Side chain changes in a minibinder against an ANTAR domain protein

The target is an ANTAR domain-containing protein from Pseudomonadota.

Target sequence: MANDAQERVAGRVQRSTSSLLRNLRTLRTMVFHPKDTDGEVLTEQLKRIGCQVILMWPPLPEIPDTVDVVFCAVRPDHAANQCGWMGPDPDVPIIALVNYENPTVLDAALQMGALTVLAAPVRSSGILSSLAVAKHLYEERREMRRRIDRLQQKLQSANDVSQAKAILVRTRNVSDEEAYRIIREQAMSKRVATEDIARSIIQADGVLSYVRK

Starting binder: SRRGGGEDAEADRRRLRIRRKLIDIYFALQALLQRLRDAGDDPEAERRVEFLIDVINEILDILAAM

Here is the predicted structure of the unmutated complex.
């Protein structure tokens, strides 16, 4: 009984690890680290895992779209490098490389927008876990951003329709239900969304109100 | 300085485009090198690809210093 449960768990863990490793062979990683022995060791360990790796220093102002993950050394004396990809919501997953873990260095890693840290000396197990965590967190944040954007768009559309209905009720002396029917019929006739008609009504009312004044 | 702003901005954009293309080629060559190593039957091709990767890396270093 216990041996069977342990074997099932081990098999599940082994399949998950194999899937993760297959995904890693397609990763294009960019490493911002001085070109010294430590930087070369990290680069070789990433290659051994199966990643494609480019080592550069100093950090680029922009990251090419083909880059999947960034490893970036935390160097407080390099503040003159203002990078558009750093910040609270980066467009690429960032892993901070730290030599020394004190509050100042950890704060710099957080300000950079790093999803996790990787402390020297770098080991392959640490690289693998930092990649797995960073990719997972980045994808979760991207999905949350998409959900927020969809909800904001729905709210804006509902507000536009509500405002357009109010204009029609006021200017056409119709009920709220009839105002909505007018908007829907125009949208169907013109083969556009109801919010497109609503925005047109709002825009036209703005023009007509200006002229009356 | 302001007189050359348009030409400097154009040169900067050109350098960025070249850098992006070189990075794309760098990754493509690394993928090719991996395929050659997996096959294991053409060590001369491996050495040539490694040389090209080294050349591109040197060019990228020069561009980063600019």
């Amino acid at each position: 009984m216990a041996n069977d449960a342990q074997e099932r768990v081990a098999g599940r863990v082994q399949r998950s690890t194999s899937s993760l490793l297959r995904n890693l062979r397609t990763l294009r990683t960019m490493v911002f680290h001085p070109k010294d022995t430590d930087g070369e060791v990290l680069t070789e360990q990433l290659k051994r895992i199966g990643c494609q790796v480019i080592l550069m220093w100093p950090p680029l102002p922009e990251i090419p779209d083909t880059v999947d993950v960034v490893f970036c050394a935390v160097r407080p004396d390099h503040a003159a490098n203002q990078c558009g990809w750093m910040g609270p919501d980066p467009d690429v997953p960032i892993i901070a490389l730290v030599n020394y873990e004190n509050p100042t260095v950890l704060d710099a890693a957080l300000q950079m927008g790093a999803l996790t840290v990787l402390a020297a000396p770098v080991r392959s197990s640490g690289i693998l876990s930092s990649l797995a965590v960073a990719k997972h967190l980045y994808e979760e944040r991207r999905e949350m951003r998409r959900r927020i954007d969809r909800l904001q768009q729905k709210l804006q559309s509902a507000n536009d329709v509500s405002q357009a209905k109010a204009i029609l009720v006021r200017t056409r002396n119709v009920s709220d239900e009839e105002a909505y029917r007018i908007i829907r019929e125009q949208a169907m006739s013109k083969r556009v969304a109801t919010e497109d008609i609503a925005r047109s009504i709002i825009q036209a009312d703005g023009v007509l109100s200006y002229v009356r004044k | 300085s302001r007189r050359g702003g348009g030409e400097d901005a154009e040169a900067d954009r050109r350098r960025l485009r070249i850098r992006r293309k070189l990075i794309d080629i760098y990754f493509a060559l690394q993928a090719l090198l991996q395929r050659l190593r997996d096959a294991g039957d053409d060590p001369e091709a491996e050495r040539r690809v490694e040389f090209l990767i080294d050349v591109i890396n040197e060019i990228l270093d020069i561009l980063a210093a600019m």

All structures and outcomes below come from computed predictions of the interface, and none has been measured.

Step 1 is Y26N, in the binder's first helix, where the tyrosine rests against target I54. Predicted affinity increases greatly, and this variant becomes the parent, the design that further mutations build on. Asparagine still touches I54, while binder I23 and L60 gain contact with target M56, and binder F27 with target T29. The bulky ring was probably keeping the helices from settling against these target strands.

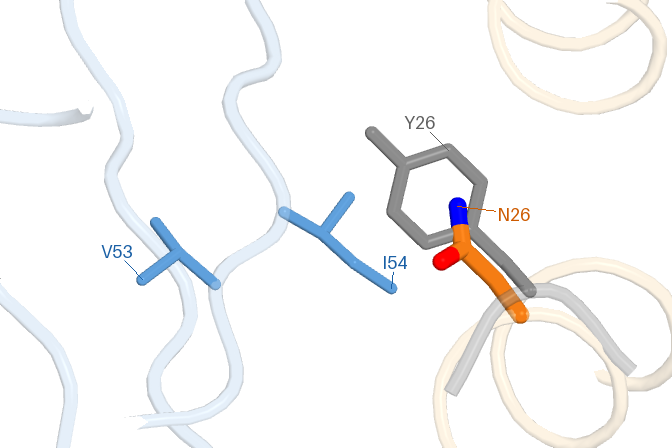
Y26N beside target V53 and I54, with the old side chain in gray, the new one in orange and target residues in blue. Only one of the repeated predictions is pictured each time, with dashes for its possible hydrogen bonds; only those that persist from model to model count as bonds in the text.

Step 2, F27N, replaces a ring that lies across target strand residues R28, T29, Q52 and I54. The variant is predicted to bind far worse. No reliable bound arrangement emerges, plausibly because a small amide cannot cover the same surface.

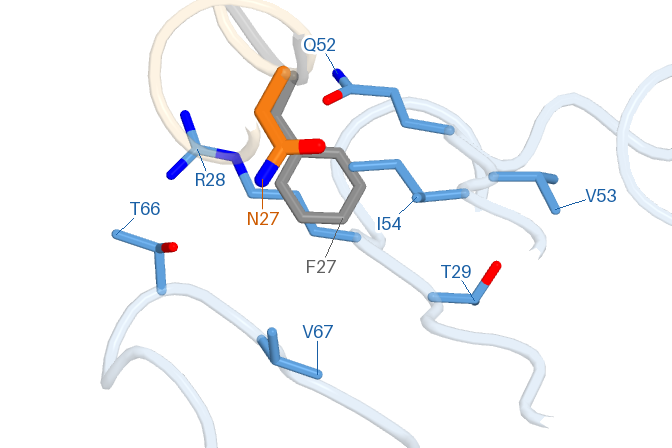
F27N overlaid on the parent's pose, near target R28, T29, Q52 and I54.

Step 3 is L16Y+R20H+D54E. In the parent, L16 touches target P61, R20 lies against target P64 and forms a salt bridge with E62, and D54 has no lasting partner. Predicted affinity is essentially unchanged, so the parent stays. Y16 only grazes target E62, binder E54 remains unengaged, and binder I23 loses target M56. H20 hydrogen-bonds to the backbone of target E62 and fits along E62, I63 and P64, so gains and losses may cancel.

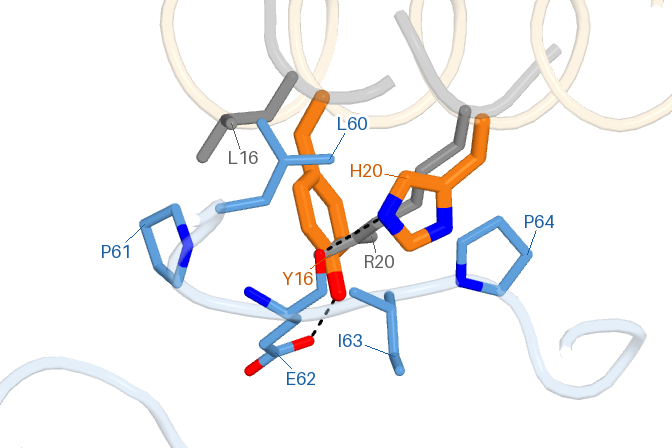
R20H and L16Y beside the target loop from L60 to P64.

Step 4 combines R20Y+F27Q+N57Q. R20 pairs with target E62, F27 covers the patch around target I54, and N57, in the second helix, has no stable contact. The combination is computed to be strongly unfavorable. The binder cannot be placed with confidence. Given step 2, losing F27 is the likeliest cause, though the other mutations may contribute.

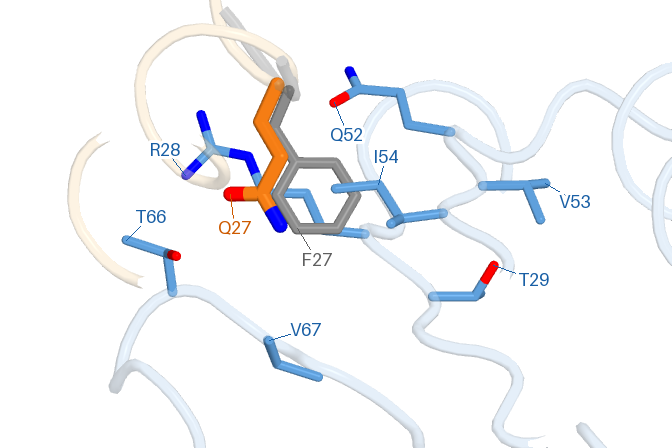
F27Q superimposed on the parent's pose, with target R28, T29, Q52 and I54.

Step 5 is R19W+Q30L+N57Q. R19 leans on target L60, Q30 touches target Q52 and hydrogen-bonds to the V53 backbone, and N57 is unengaged. Predicted affinity falls sharply. W19 reaches target L60 and P61, and Q57 bonds to the target L55 backbone, but L30 keeps only the Q52 contact. The binder also shifts, separating its I23 from target M56 and its N26 from target I54. Leucine's side chain cannot hydrogen-bond, which may remove an anchor, but this step does not isolate it.

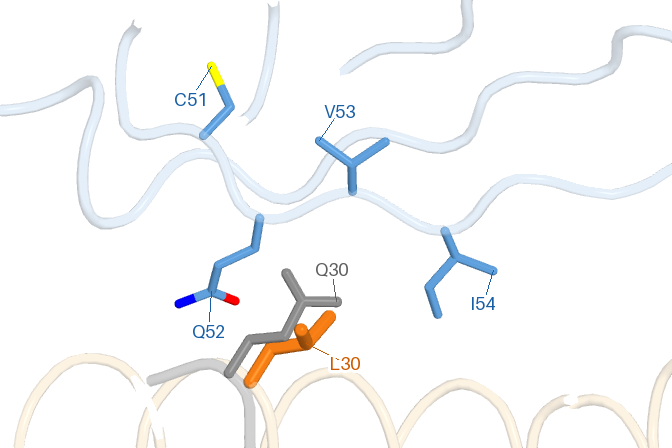
Q30L next to target Q52, V53 and I54.

In step 6, F27S puts serine where the ring meets target R28, T29, Q52 and I54. It comes out far behind in the prediction. There is no dependable pose, and so short a side chain presumably leaves most of the patch bare.

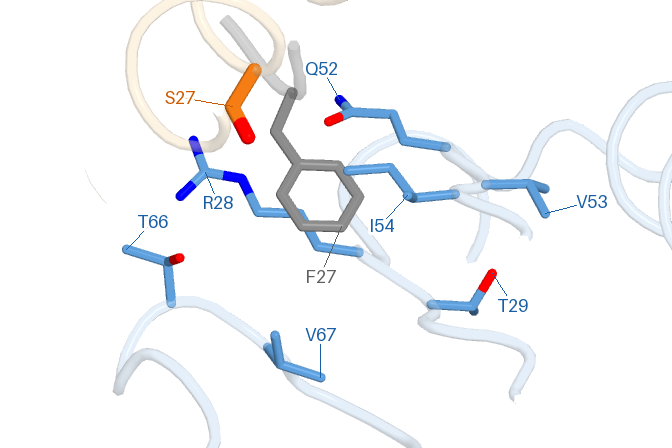
F27S placed on the parent's pose, facing target R28, T29, Q52 and I54.

Step 7, F27I, offers the same target patch a branched hydrophobic residue in place of the ring. Predicted affinity decreases greatly, and the binder's placement is uncertain. Hydrophobicity alone seems insufficient, as isoleucine lacks phenylalanine's reach and flat face.

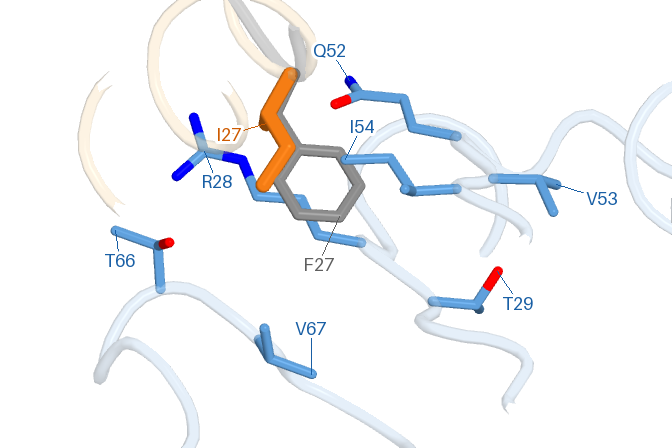
F27I overlaid on the parent's pose, among target R28, T29, Q52 and I54.

Step 8 is N57W, at a position with no persistent target contact. This is computed to be highly unfavorable. Tryptophan lies against target K35 and hydrogen-bonds to the L55 backbone, while binder I23 loses target M56. The large ring may disturb the neighboring fit, but the contacts do not readily explain so big a drop.

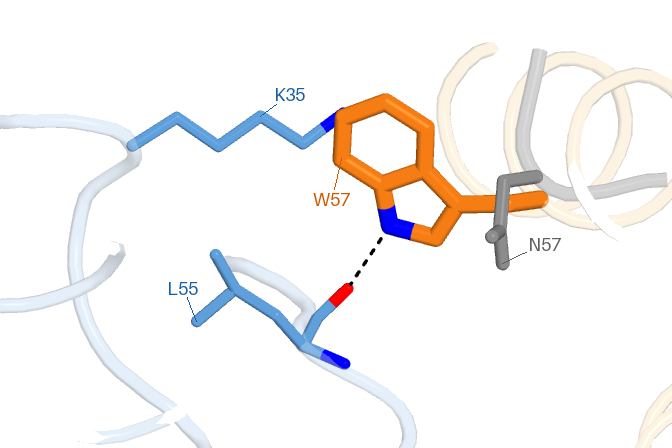
N57W with target K35 and L55.

Step 9, Q30Y, exchanges the glutamine that touches target Q52 and bonds to the V53 backbone. The variant is predicted to bind much worse. No convincing complex is modelled. An amide suits the exposed backbone of a strand, and tyrosine is probably too large and rigid to reproduce that geometry.

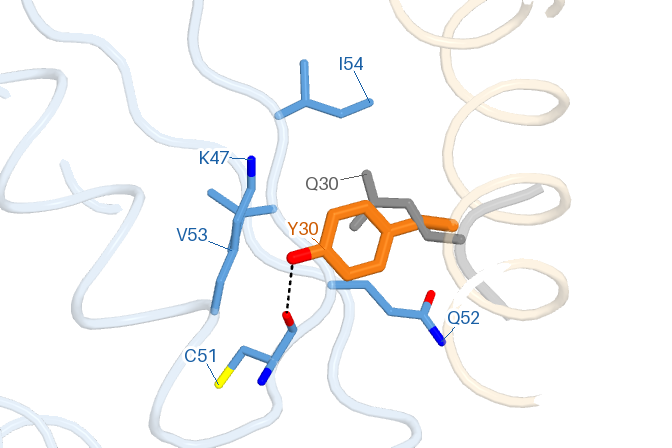
Q30Y near target K47, Q52 and V53.

Step 10 is L16Q+D38S+D61A. L16 sits on target P61, while D38 and D61 form salt bridges with target R25 and K35, respectively. Predicted affinity falls. Q16 just brushes target E62, S38 has no regular partner, A61 scarcely reaches K35, and binder I23 loses target M56. Removing the charge pairs is a plausible cause, although it cannot be separated from the loss of leucine.

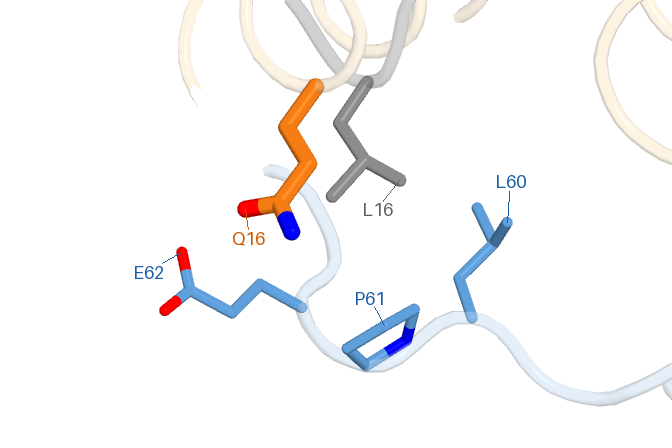
L16Q beside target L60, P61 and E62.

Step 11, Q34K, alters a residue in light contact with target R25 and G50. It comes out behind the parent in the prediction. Lysine skims R25, and the salt bridge from binder D38 to R25 disappears. A positive charge here may repel the arginine or compete for the aspartate.

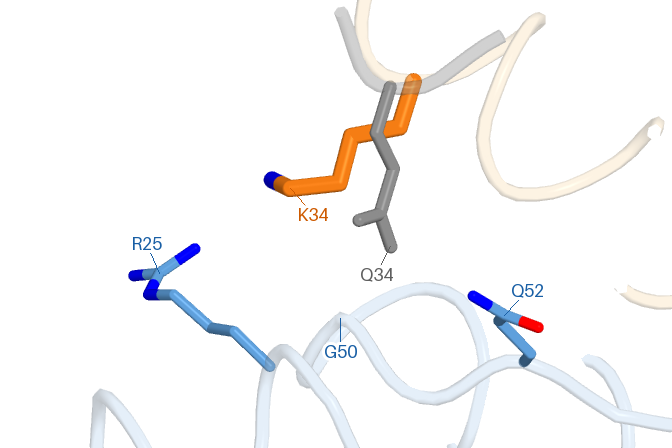
Q34K with target R25, G50 and Q52.

Step 12 is F27E, putting an acid in place of the ring on target R28, T29, Q52 and I54. Predicted affinity decreases steeply. No trustworthy pose results, suggesting that any attraction to R28 cannot repay the lost packing and the cost of burying a charge.

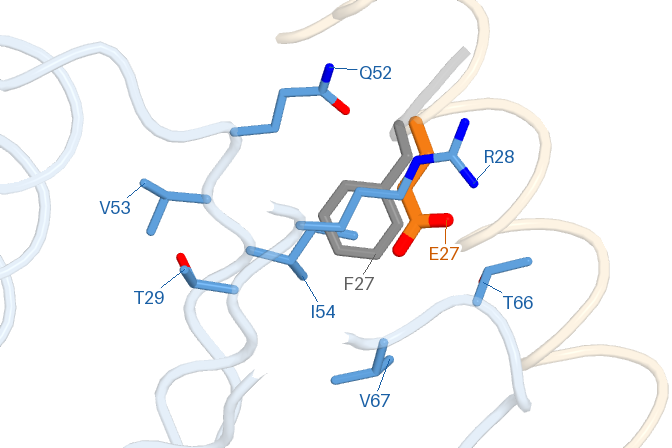
F27E superimposed on the parent's pose, near target R28, T29, Q52 and I54.

Step 13, R19L, replaces the arginine resting on target L60. Predicted affinity rises, and R19L joins Y26N in the parent. Leucine itself makes only glancing contact with target M56 and L60, but binder A64 now meets M56. A shorter, uncharged side chain probably suits this hydrophobic area and lets the second helix approach.

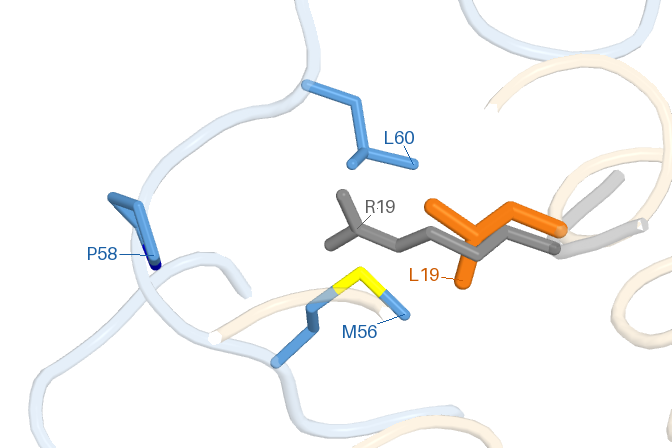
R19L beside target M56, P58 and L60.

Step 14 is R20V+N26V+L60W. In this parent, R20 pairs with target E62 and touches I63 and P64, N26 meets target I54, and binder L60 meets target M56. The result is predicted to bind far worse. V20 stays against the loop without a salt bridge, V26 keeps I54, and W60 spans I54 and M56. Binder L16 gains target E62, while binder A64 loses M56. Crowding by tryptophan, the missing charge pair or valine's poor helix propensity could each be responsible.

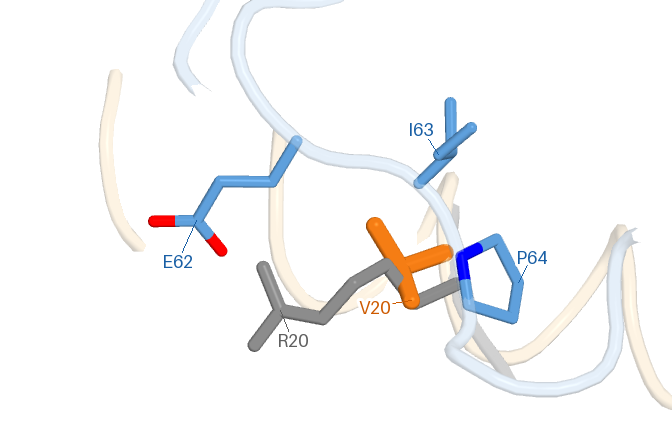
R20V against target E62, I63 and P64.

Step 15 makes the single mutation L60F, where the binder's leucine touches target M56. The prediction puts it about level with the parent, which is retained. Phenylalanine reaches target I54 as well as M56, so a ring apparently fits here without adding much.

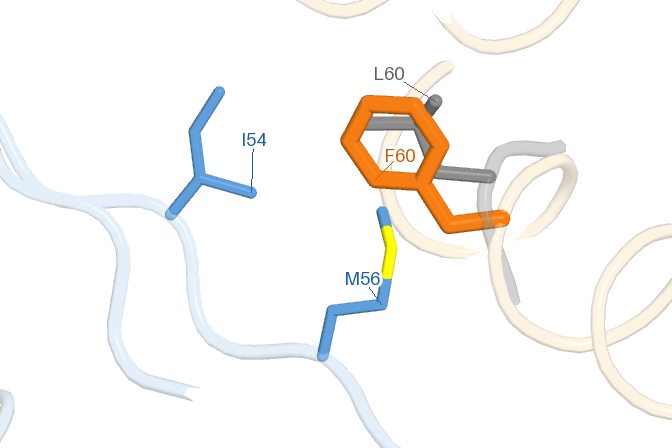
Binder L60F with target I54 and M56.

Step 16, D24N, neutralizes an aspartate that sits against target P64 and hydrogen-bonds to T66. Predicted affinity holds steady, and the mutation is not carried forward. Asparagine preserves both interactions, suggesting that the charge is dispensable.

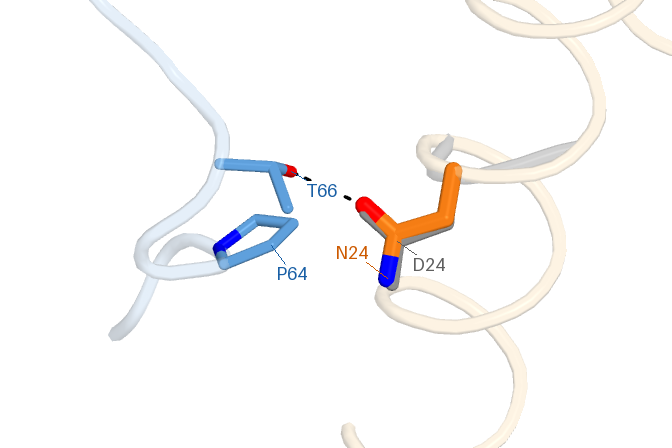
D24N next to target P64 and T66.

Step 17 is R20H+D24Q+Q34Y. R20 forms its salt bridge with target E62, D24 engages target P64 and T66, and Q34, in this parent, touches target R25 and bonds to the G50 backbone. The variant comes out ahead in the prediction, and all three mutations enter the parent. Y34 lies against target R25, G50 and C51, with hydrogen bonds to the backbones of K47, G50 and C51. H20 follows the target loop from E62 to P64 and bonds to the E62 backbone, Q24 retains only faint contacts, and binder L16 gains E62. Tyrosine's broad ring and hydroxyl make it an appealing explanation, especially as R20H was part of a neutral combination in step 3, but no variant tests it alone.

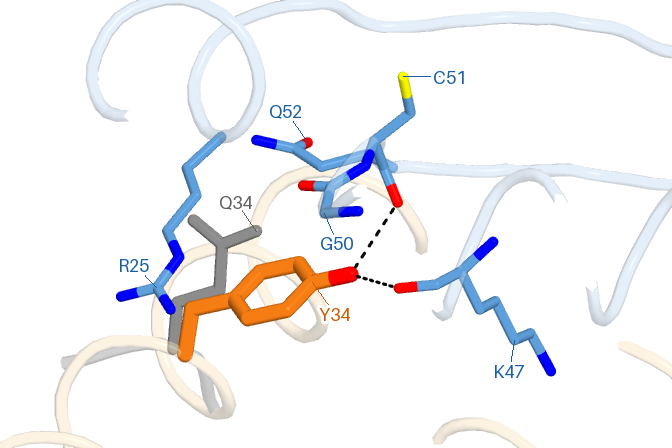
Q34Y among target R25, K47, G50 and C51.

Step 18 is L19K+Q30L+D61K. L19 lightly touches target M56 and L60, Q30 bonds to the target V53 backbone, and D61 pairs with target K35. These mutations are computed to be very unfavorable. K19 rests on target L60, L30 touches target Q52 but loses the backbone bond, and K61 puts a positive charge close to K35. Binder Y34 also loses its bond to target K47. Charge repulsion and the missing glutamine, which was also replaced in step 5, are both likely contributors.

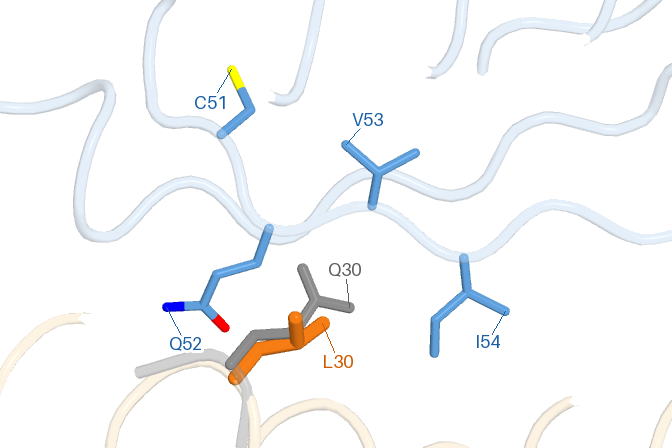
Q30L alongside target C51, Q52, V53 and I54.

The best design overall is that of step 17, carrying R19L+R20H+D24Q+Y26N+Q34Y. It is predicted to bind far better than the start, with a confidently modelled interface.

Final binder: SRRGGGEDAEADRRRLRILHKLIQINFALQALLYRLRDAGDDPEAERRVEFLIDVINEILDILAAM

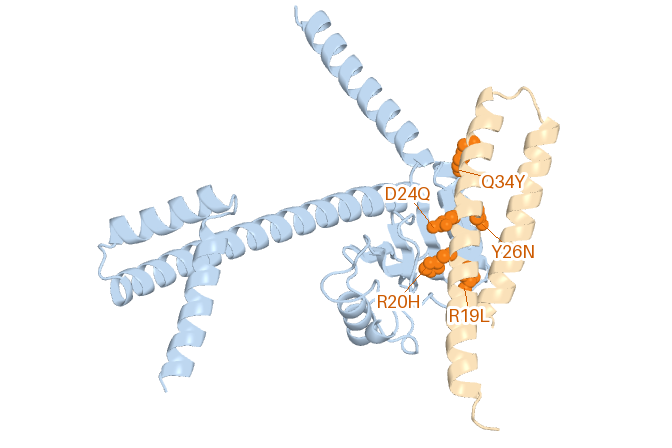
The final complex, with the target in pale blue, the binder in pale orange and side chains that differ from the start as orange spheres.

The predictions favor a binder whose first helix lies closely along the target strand from Q52 to M56. At its center they favor phenylalanine at binder position 27, where every replacement tried does far worse, and glutamine at 30 to bond with the target V53 backbone. Binder I23, never varied here, supplies hydrophobic contact with target M30, I54, M56 and P64. Nearby, less bulk appears helpful: asparagine is preferred to tyrosine at 26, and leucine to arginine at 19, with binder L60 and A64 resting on target M56.

Toward the edges, the predictions favor the set of binder H20, Q24 and Y34, in which both rings combine packing with hydrogen bonds to the target backbone. They also support keeping acids at binder 38 and 61, opposite target R25 and K35, though that evidence comes from combined mutations. They argue against lysine at binder 34 and probably at 61, tyrosine at 30, and tryptophan at 57, which adds contacts yet sharply lowers predicted affinity.